User: The target is a PaaI family thioesterase from Oceanidesulfovibrio.

Target sequence: MREAVEQFAKANAFAELCGIEVLEARPEYAKVRLMVEDRHRNPFGTVSAGALFMLAETAFGMALNAEMEPGGQGVAVNVTISFLRPGMEGALTATANKVASGGPLASYEVKVRNEDGEVVAHVQAMGYRKRPDA

Starting minibinder: DDEVETARVTYTDISLDFLEELLDEYIDSVEEGADNDDDLAIILRQLFKALAAFFDSEDYEEAVALFNRVLNAAEEAGIDVSEFRDALEEYMNS

Here is the predicted structure of the unmutated complex.
């Protein structure tokens, strides 16, 4: 993981507060993990939608920003999340993969999986790769 | 237990002006033939979702004009855009 990507990850204080661990981040791909604790749960005992979204968004942001030159900024244009299964316990892992490019635009898919490999949440996200000085 | 629910979350509130700027850049890329047809189709579907946020606003006509500019460029590049023109017409008639 490049030094600039590591500094970007450290600057994401909300991901840090959530306990999200960046396992891998490179252009077009990222993998992040959350170990479920009670603080991630909604009043019904399942992992909150916000925690699932934050996990997926962290993966997307890491992969998109890993494409950027120093000083460039990956900006989210549109993000759609579908909640397919309750998050319950153990490790939740989000993997972001780029699935299309068009000029400054990049399309990503993020899948959040539990330890059994089941998809808990699915995300389609489009980012804008904004160059410095633009 | 709860029904599956789709939520949209934006990290940056993109104004129509910003969207126009990025679309000018995208149209140039399409006109230069830099991307493959499968990627263009994926990007067009997501652009439609982004612009649809403005279709129920006072910026409706500008948003429609912007999307038509993108569709015209894609069509000249050989992409079948009929799905998107139909979807846009449906919104305009609803």
């Amino acid at each position: 993981m490049r030094e600039a990507v590591e500094q970007f990850a450290k600057a994401n204080a909300f991901a840090e507060l959530c306990g999200i661990e960046v396992l891998e981040a490179r252009p077009e791909y990222a993998k992040v993990r959350l170990m479920v604790e009670d603080r991630h749960r909604n009043p019904f005992g399942t992992v909150s939608a916000g925690a699932l979204f934050m996990l997926a968004e962290t993966a997307f942001g890491m992969a998109l920003n890993a494409e950027m030159e120093p000083g460039g900024q990956g900006v989210a244009v549109n993000v759609t999340i579908s909640f397919l299964r309750p998050g319950m316990e153990g490790a939740l892992t989000a993997t972001a993969n780029k699935v299309a490019s068009g000029g400054p635009l990049a399309s990503y898919e993020v899948k959040v999986r539990n330890e059994d490999g089941e998809v808990v949440a699915h995300v389609q996200a489009m980012g804008y790769r904004k160059r410095p000085d633009a | 237990d709860d029904e599956v629910e789709t939520a949209r979350v934006t990290y940056t509130d993109i104004s129509l002006d910003f969207l126009e700027e990025l679309l000018d850049e995208y149209i140039d890329s399409v006109e230069e033939g830099a991307d493959n047809d499968d990627d263009l189709a994926i990007i067009l579907r997501q652009l439609f979702k982004a612009l649809a946020a403005f279709f129920d606003s006072e910026d409706y006509e500008e948003a429609v004009a912007l999307f038509n500019r993108v569709l015209n460029a894609a069509e000249e590049a050989g992409i079948d855009v009929s799905e998107f023109r139909d979807a846009l017409e449906e919104y305009m008639n609803s």

Advisor: Every structure and outcome here is computed rather than measured, with each predicted complex judged at its interface.

User: What do the binder swaps E5→D and L47→M do?

Advisor: They are predicted to weaken binding. In helix 2, M47 covers target L105 and M126 just as leucine does, while loop residue 5 loses a faint touch on target S82 and F83. These small differences do not explain the decline.

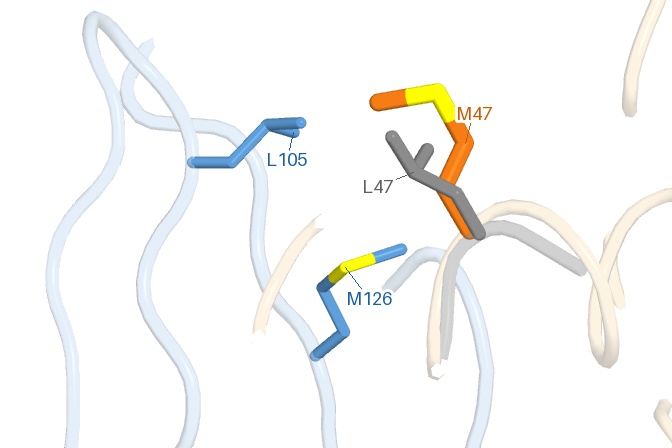
Binder L47→M beside target L105 and M126, with the old side chain gray, the new one orange and target residues blue. Dashes in these pictures mark polar contacts in a single prediction; a bond that most other predictions lack is treated as absent in the text.

User: What about D35→E with I43→V?

Advisor: By the model, this variant is less likely to bind. Loop residue 35 loses its hydrogen bond to the target's G103 backbone. In helix 2, the shorter valine keeps target S101 and L105 but no longer reaches A100 or M126. Either loss could matter.

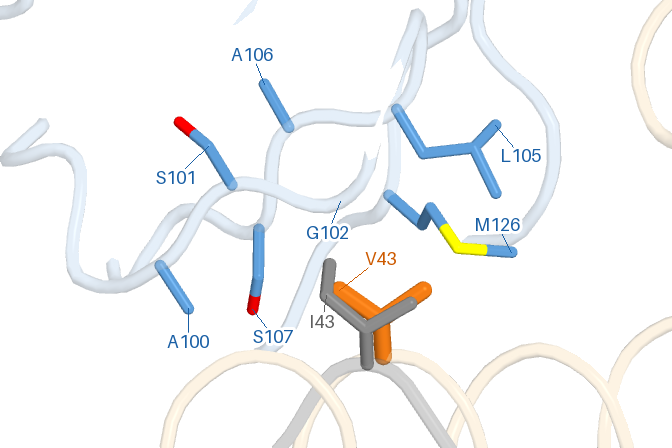
Binder I43→V among target A100, S101, L105 and M126.

User: How does D39→N with L47→F fare?

Advisor: Binding is predicted to weaken sharply, and the binder cannot be placed reliably. In the parent, the best design so far, D39 in helix 2 hydrogen-bonds to the target's S101 backbone. Removing its charge might loosen that bond, or a ring at 47 might crowd target L105 and M126.

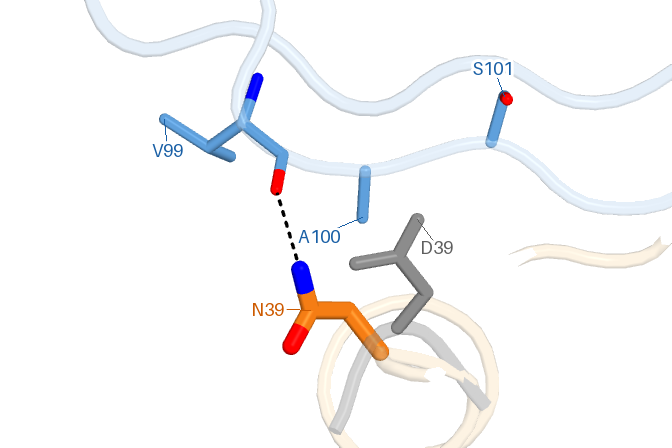
Binder D39→N near target V99, A100 and S101.

User: And D35→E with D39→L?

Advisor: The model makes this pair far less likely to bind, with no trustworthy binding arrangement. Both parent aspartates hydrogen-bond to the target backbone, at G103 and S101. Leucine's side chain cannot do that and glutamate has a different reach, so both anchors may be lost.

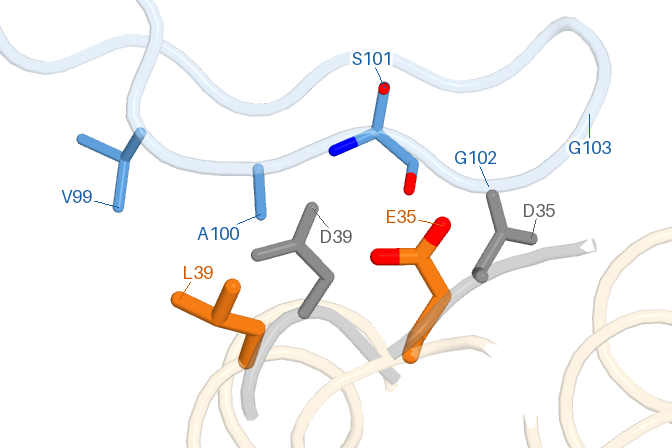
Binder D39→L and D35→E along target V99 to G103.

User: What happens with I14→L and E25→W?

Advisor: Weaker binding is predicted, and the binder's placement is uncertain. In the parent, loop residue I14 rests on target V77, while E25 in helix 1 lies against target P104 and hydrogen-bonds to Y128. Bulky tryptophan may fit poorly there, but its effect cannot be separated from leucine's.

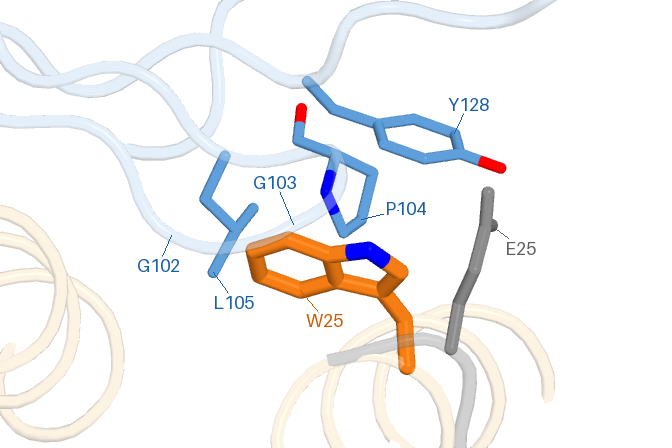
Binder E25→W, laid onto the parent's pose, near target P104 and Y128.

User: What comes of V4→S with Y26→Q?

Advisor: Predicted binding is about the same, so the starting design remains the parent. Loop residue 4 has no lasting target contact in either form. In helix 1, Q26 retains target G102 and L105 and adds P104, suggesting that this position can manage without an aromatic ring.

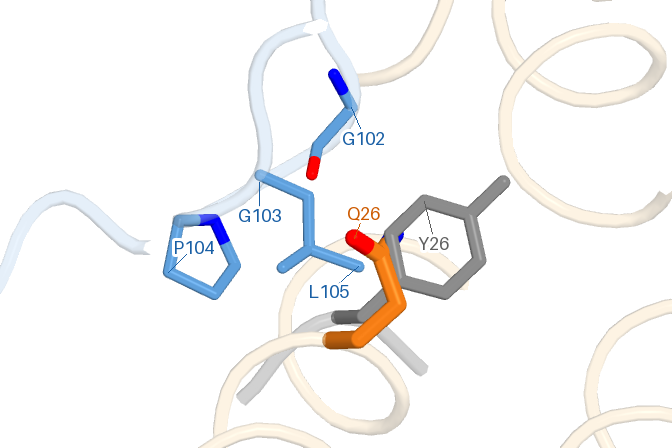
Binder Y26→Q beside target G102, P104 and L105.

User: How about D1→S with I14→V?

Advisor: This trial is predicted to strengthen binding, and both swaps enter the parent. V14 still rests on target V77, and the binder's first residue grazes target R85 instead of P86. Elsewhere, binder E3 meets target L84, binder T10 meets target T80, and binder D13 forms a backbone hydrogen bond with V77. The smaller valine may let this segment settle along the target strand, though neither swap is tested alone.

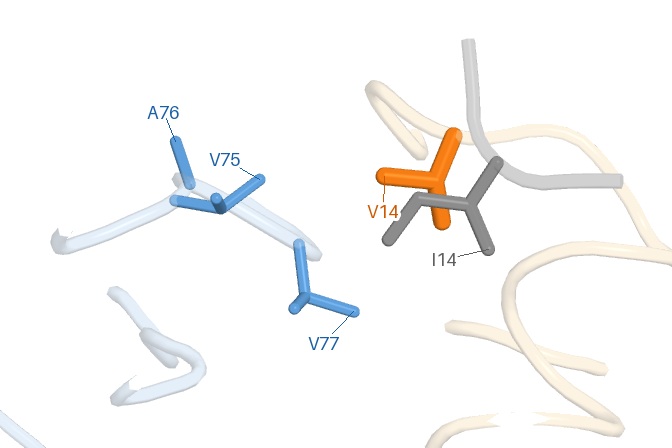
Binder I14→V near target V75, A76 and V77.

User: What does D13→F do by itself?

Advisor: It makes the design more likely to bind, by the model, and is carried forward. This loop position keeps its backbone bond to target V77, and the new ring adds packing against target F53, A76, V77, N78 and V79. Covering that largely nonpolar patch, which suits a charged aspartate poorly, probably outweighs binder T10's lost contact with target T80.

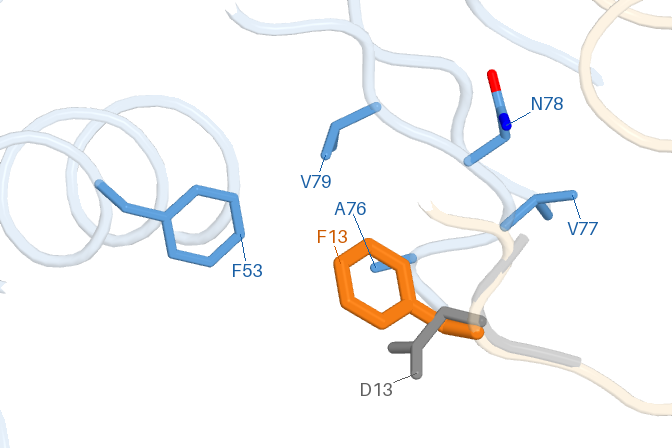
Binder D13→F with target F53 and A76 to V79.

User: And D39→N with K49→Y?

Advisor: Together these helix 2 swaps are predicted to weaken binding. N39 stays against target A100 but loses the bond to the S101 backbone. Y49 gives up lysine's hydrogen bond to target Q124 and only brushes N78. Each replacement of D39 has accompanied a decline, though always with a second swap.

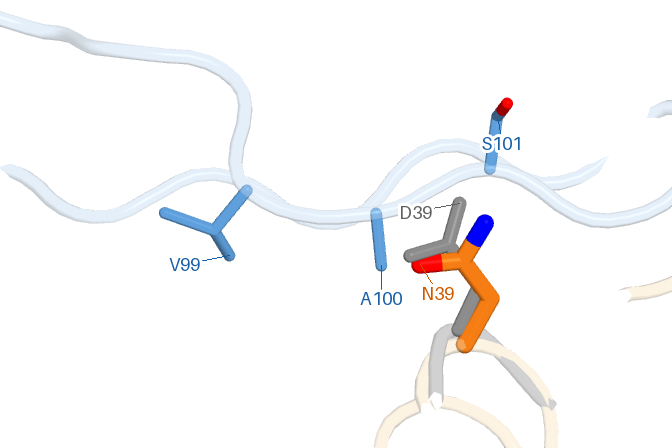
Binder D39→N beside target V99, A100 and S101.

User: What is the result of L22→I with Q46→N?

Advisor: Stronger binding is predicted, and this becomes the parent. I22 in helix 1 keeps target L105 and Y128. N46 in helix 2 keeps the hydrogen bond to target S107 and the packing on M126, but drops a bond to the A125 backbone. Binder Y11 and T12 also lose bonds to target N78, and binder F13 leaves target F53. The contacts do not account for the gain.

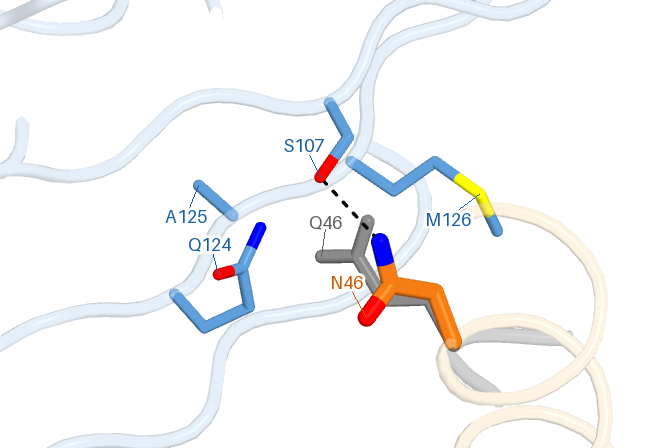
Binder Q46→N near target S107, A125 and M126.

User: What about V9→I with N68→R?

Advisor: The model sees essentially no change, and the parent stays. Binder strand residue 9 pairs with target I81 through the backbone, which either side chain allows. Position 68 in helix 3 makes no stable target contact before or after.

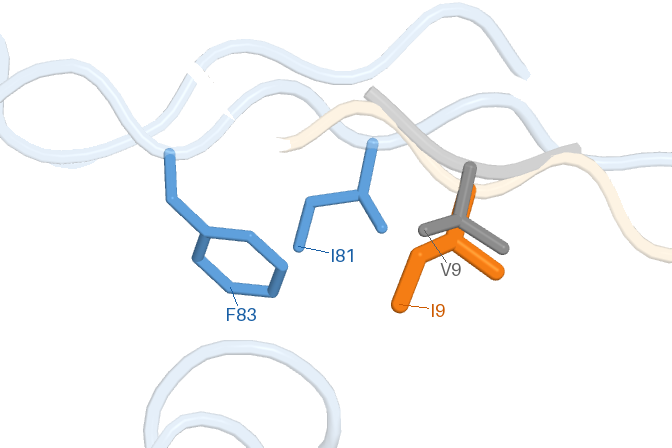
Binder V9→I beside target I81 and F83.

User: How do F13→H and E25→R fare?

Advisor: The variant is less likely to bind, by the model. Histidine preserves phenylalanine's contacts, although it is more polar. R25 loses the hydrogen bond to target Y128 and only skims it and P104. Binder Y26 and I43 also lose packing, while bonds to target N78 return. The contacts point toward position 25, but either swap may contribute.

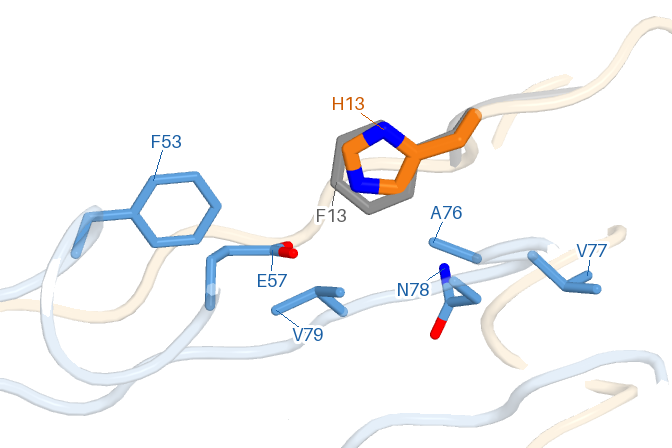
Binder F13→H among target F53, E57 and A76 to V79.

User: What follows from R8→E with V14→S?

Advisor: The pair is predicted to weaken binding. On the binder strand, E8 stays against target T80 but lacks arginine's hydrogen bond to S82. Small, polar S14 hardly reaches target A76 and V77, so lost hydrophobic packing is a plausible cause.

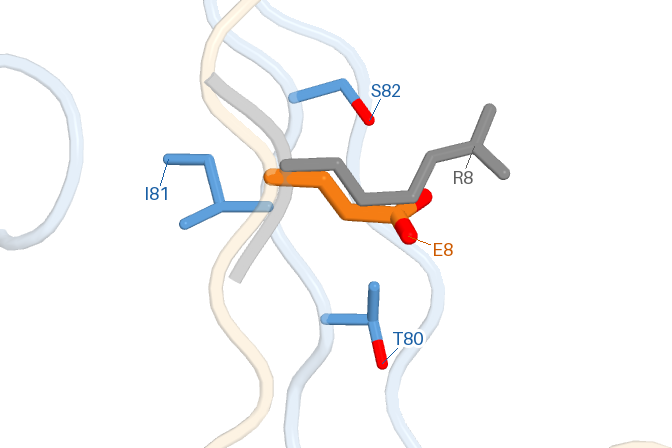
Binder R8→E near target T80, I81 and S82.

User: And L16→I with K49→N?

Advisor: Predicted binding holds level, and neither swap is kept. Position 16 in helix 1 has no persistent target contact, and 49 only grazes target N78 and T80 either way. Binder R8 loses its bond to target S82 here too, suggesting that this bond is dispensable.

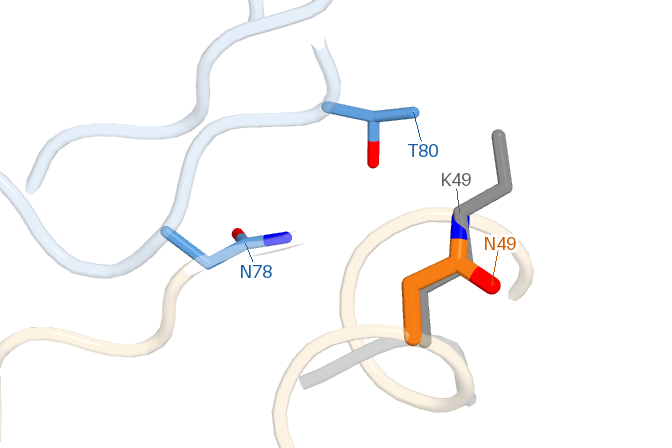
Binder K49→N beside target N78 and T80.

User: What happens with V14→L and A50→R?

Advisor: The design becomes far less likely to bind, by the model. L14 still meets target V77, and R50 in helix 2 still meets target N78. However, binder F13 loses both its packing and its backbone bond with V77, and binder R8 loses its bond to target S82. One or both larger side chains may push the binder's loop off the target strand.

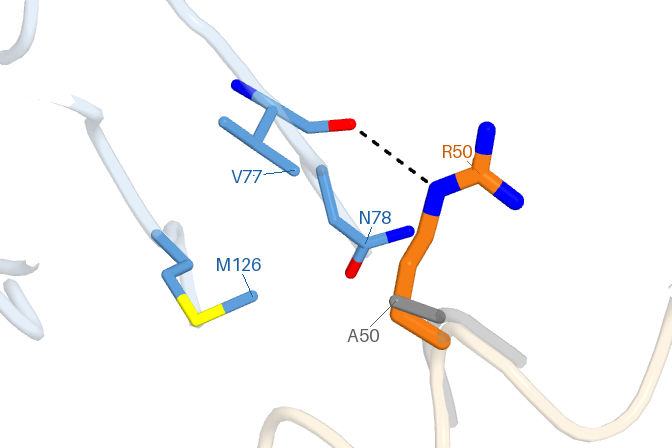
Binder A50→R near target V77, N78 and M126.

User: What about I22→L with Y26→S?

Advisor: This trial is predicted to weaken binding greatly. L22, a return to the starting residue, keeps target L105 and Y128. S26 holds target P104 but loses G102 and L105, and binder E25 loses target P104 and Y128, despite some new contacts elsewhere. Since glutamine is tolerated at 26 in an earlier parent, serine may simply be too short.

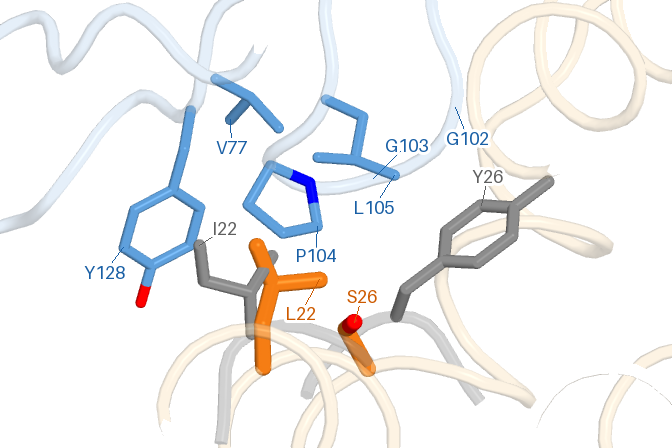
Binder I22→L and Y26→S with target G102 to L105 and Y128.

User: What does E89→Q do?

Advisor: It leaves predicted binding about where it is and is not adopted. This helix 4 position has no regular contact with the target. Binder Y11 gains packing on target V79 and binder N46 a bond to target Q124, without evident benefit.

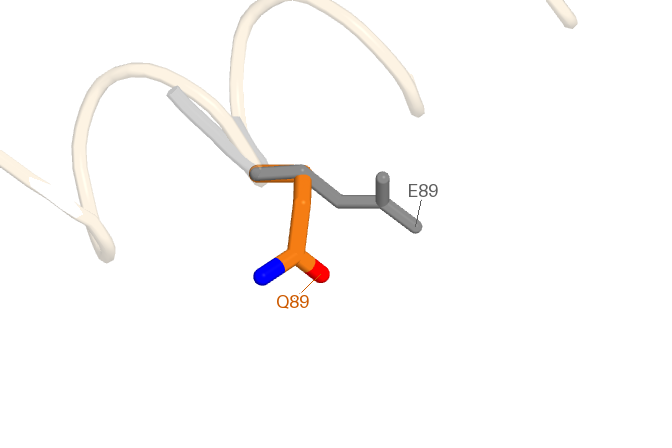
Binder E89→Q, with no target residue close enough to draw.

User: How does T6→E with A50→N turn out?

Advisor: Binding is predicted to weaken, so the parent stands. Loop residue 6 loses its hydrogen bond to the target's F83 backbone, while N50 trades alanine's packing on target N78 for hydrogen bonds to N78 and T80. New polar bonds may not repay the cost of shedding water, or the loss at 6 may dominate.

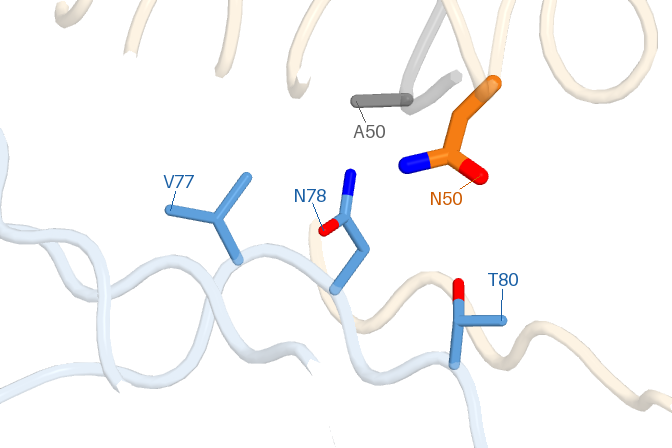
Binder A50→N beside target V77, N78 and T80.

User: Which design comes out best, and what does this target want from a binder?

Advisor: The best carries D1→S, D13→F, I14→V, L22→I and Q46→N. By the model, it is far more likely to bind than the start, and its interface is confidently predicted.

Final sequence: SDEVETARVTYTFVSLDFLEEILDEYIDSVEEGADNDDDLAIILRNLFKALAAFFDSEDYEEAVALFNRVLNAAEEAGIDVSEFRDALEEYMNS

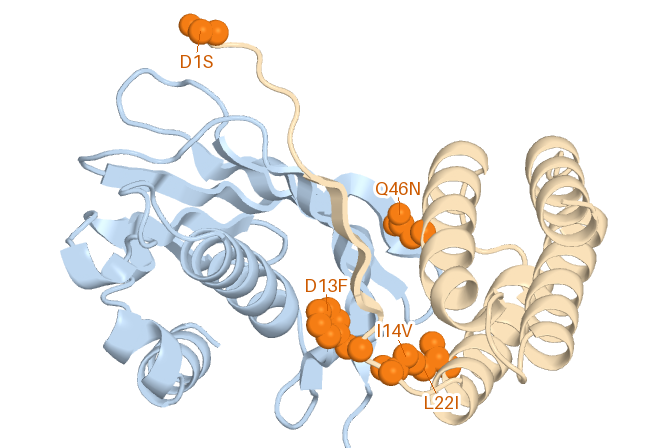
The final complex, with the target pale blue, the binder pale orange and side chains that differ from the start as orange spheres.

The predictions favor a binder whose residues 7, 9, 11 and 13 pair through the backbone with target F83, I81, V79 and V77. Beside that strand they favor phenylalanine at 13, the only gain traced to a single swap, and a compact hydrophobic residue such as valine at 14.

On the helices, they favor nonpolar binder residues at 22, 43 and 47 around target L105, M126 and Y128, and a side chain at 26 long enough to reach target G102 and L105. Hydrogen bonds border this patch, from binder E25, S29, D39 and N46 to target Y128, G103, S101 and S107, respectively.

The cautions are less certain because they come from paired swaps. The predictions argue against replacing the binder's acidic residues at 25, 35 and 39, shrinking 14 or 26 to serine or 43 to valine, and putting leucine at 14 or larger residues at 47 and 50.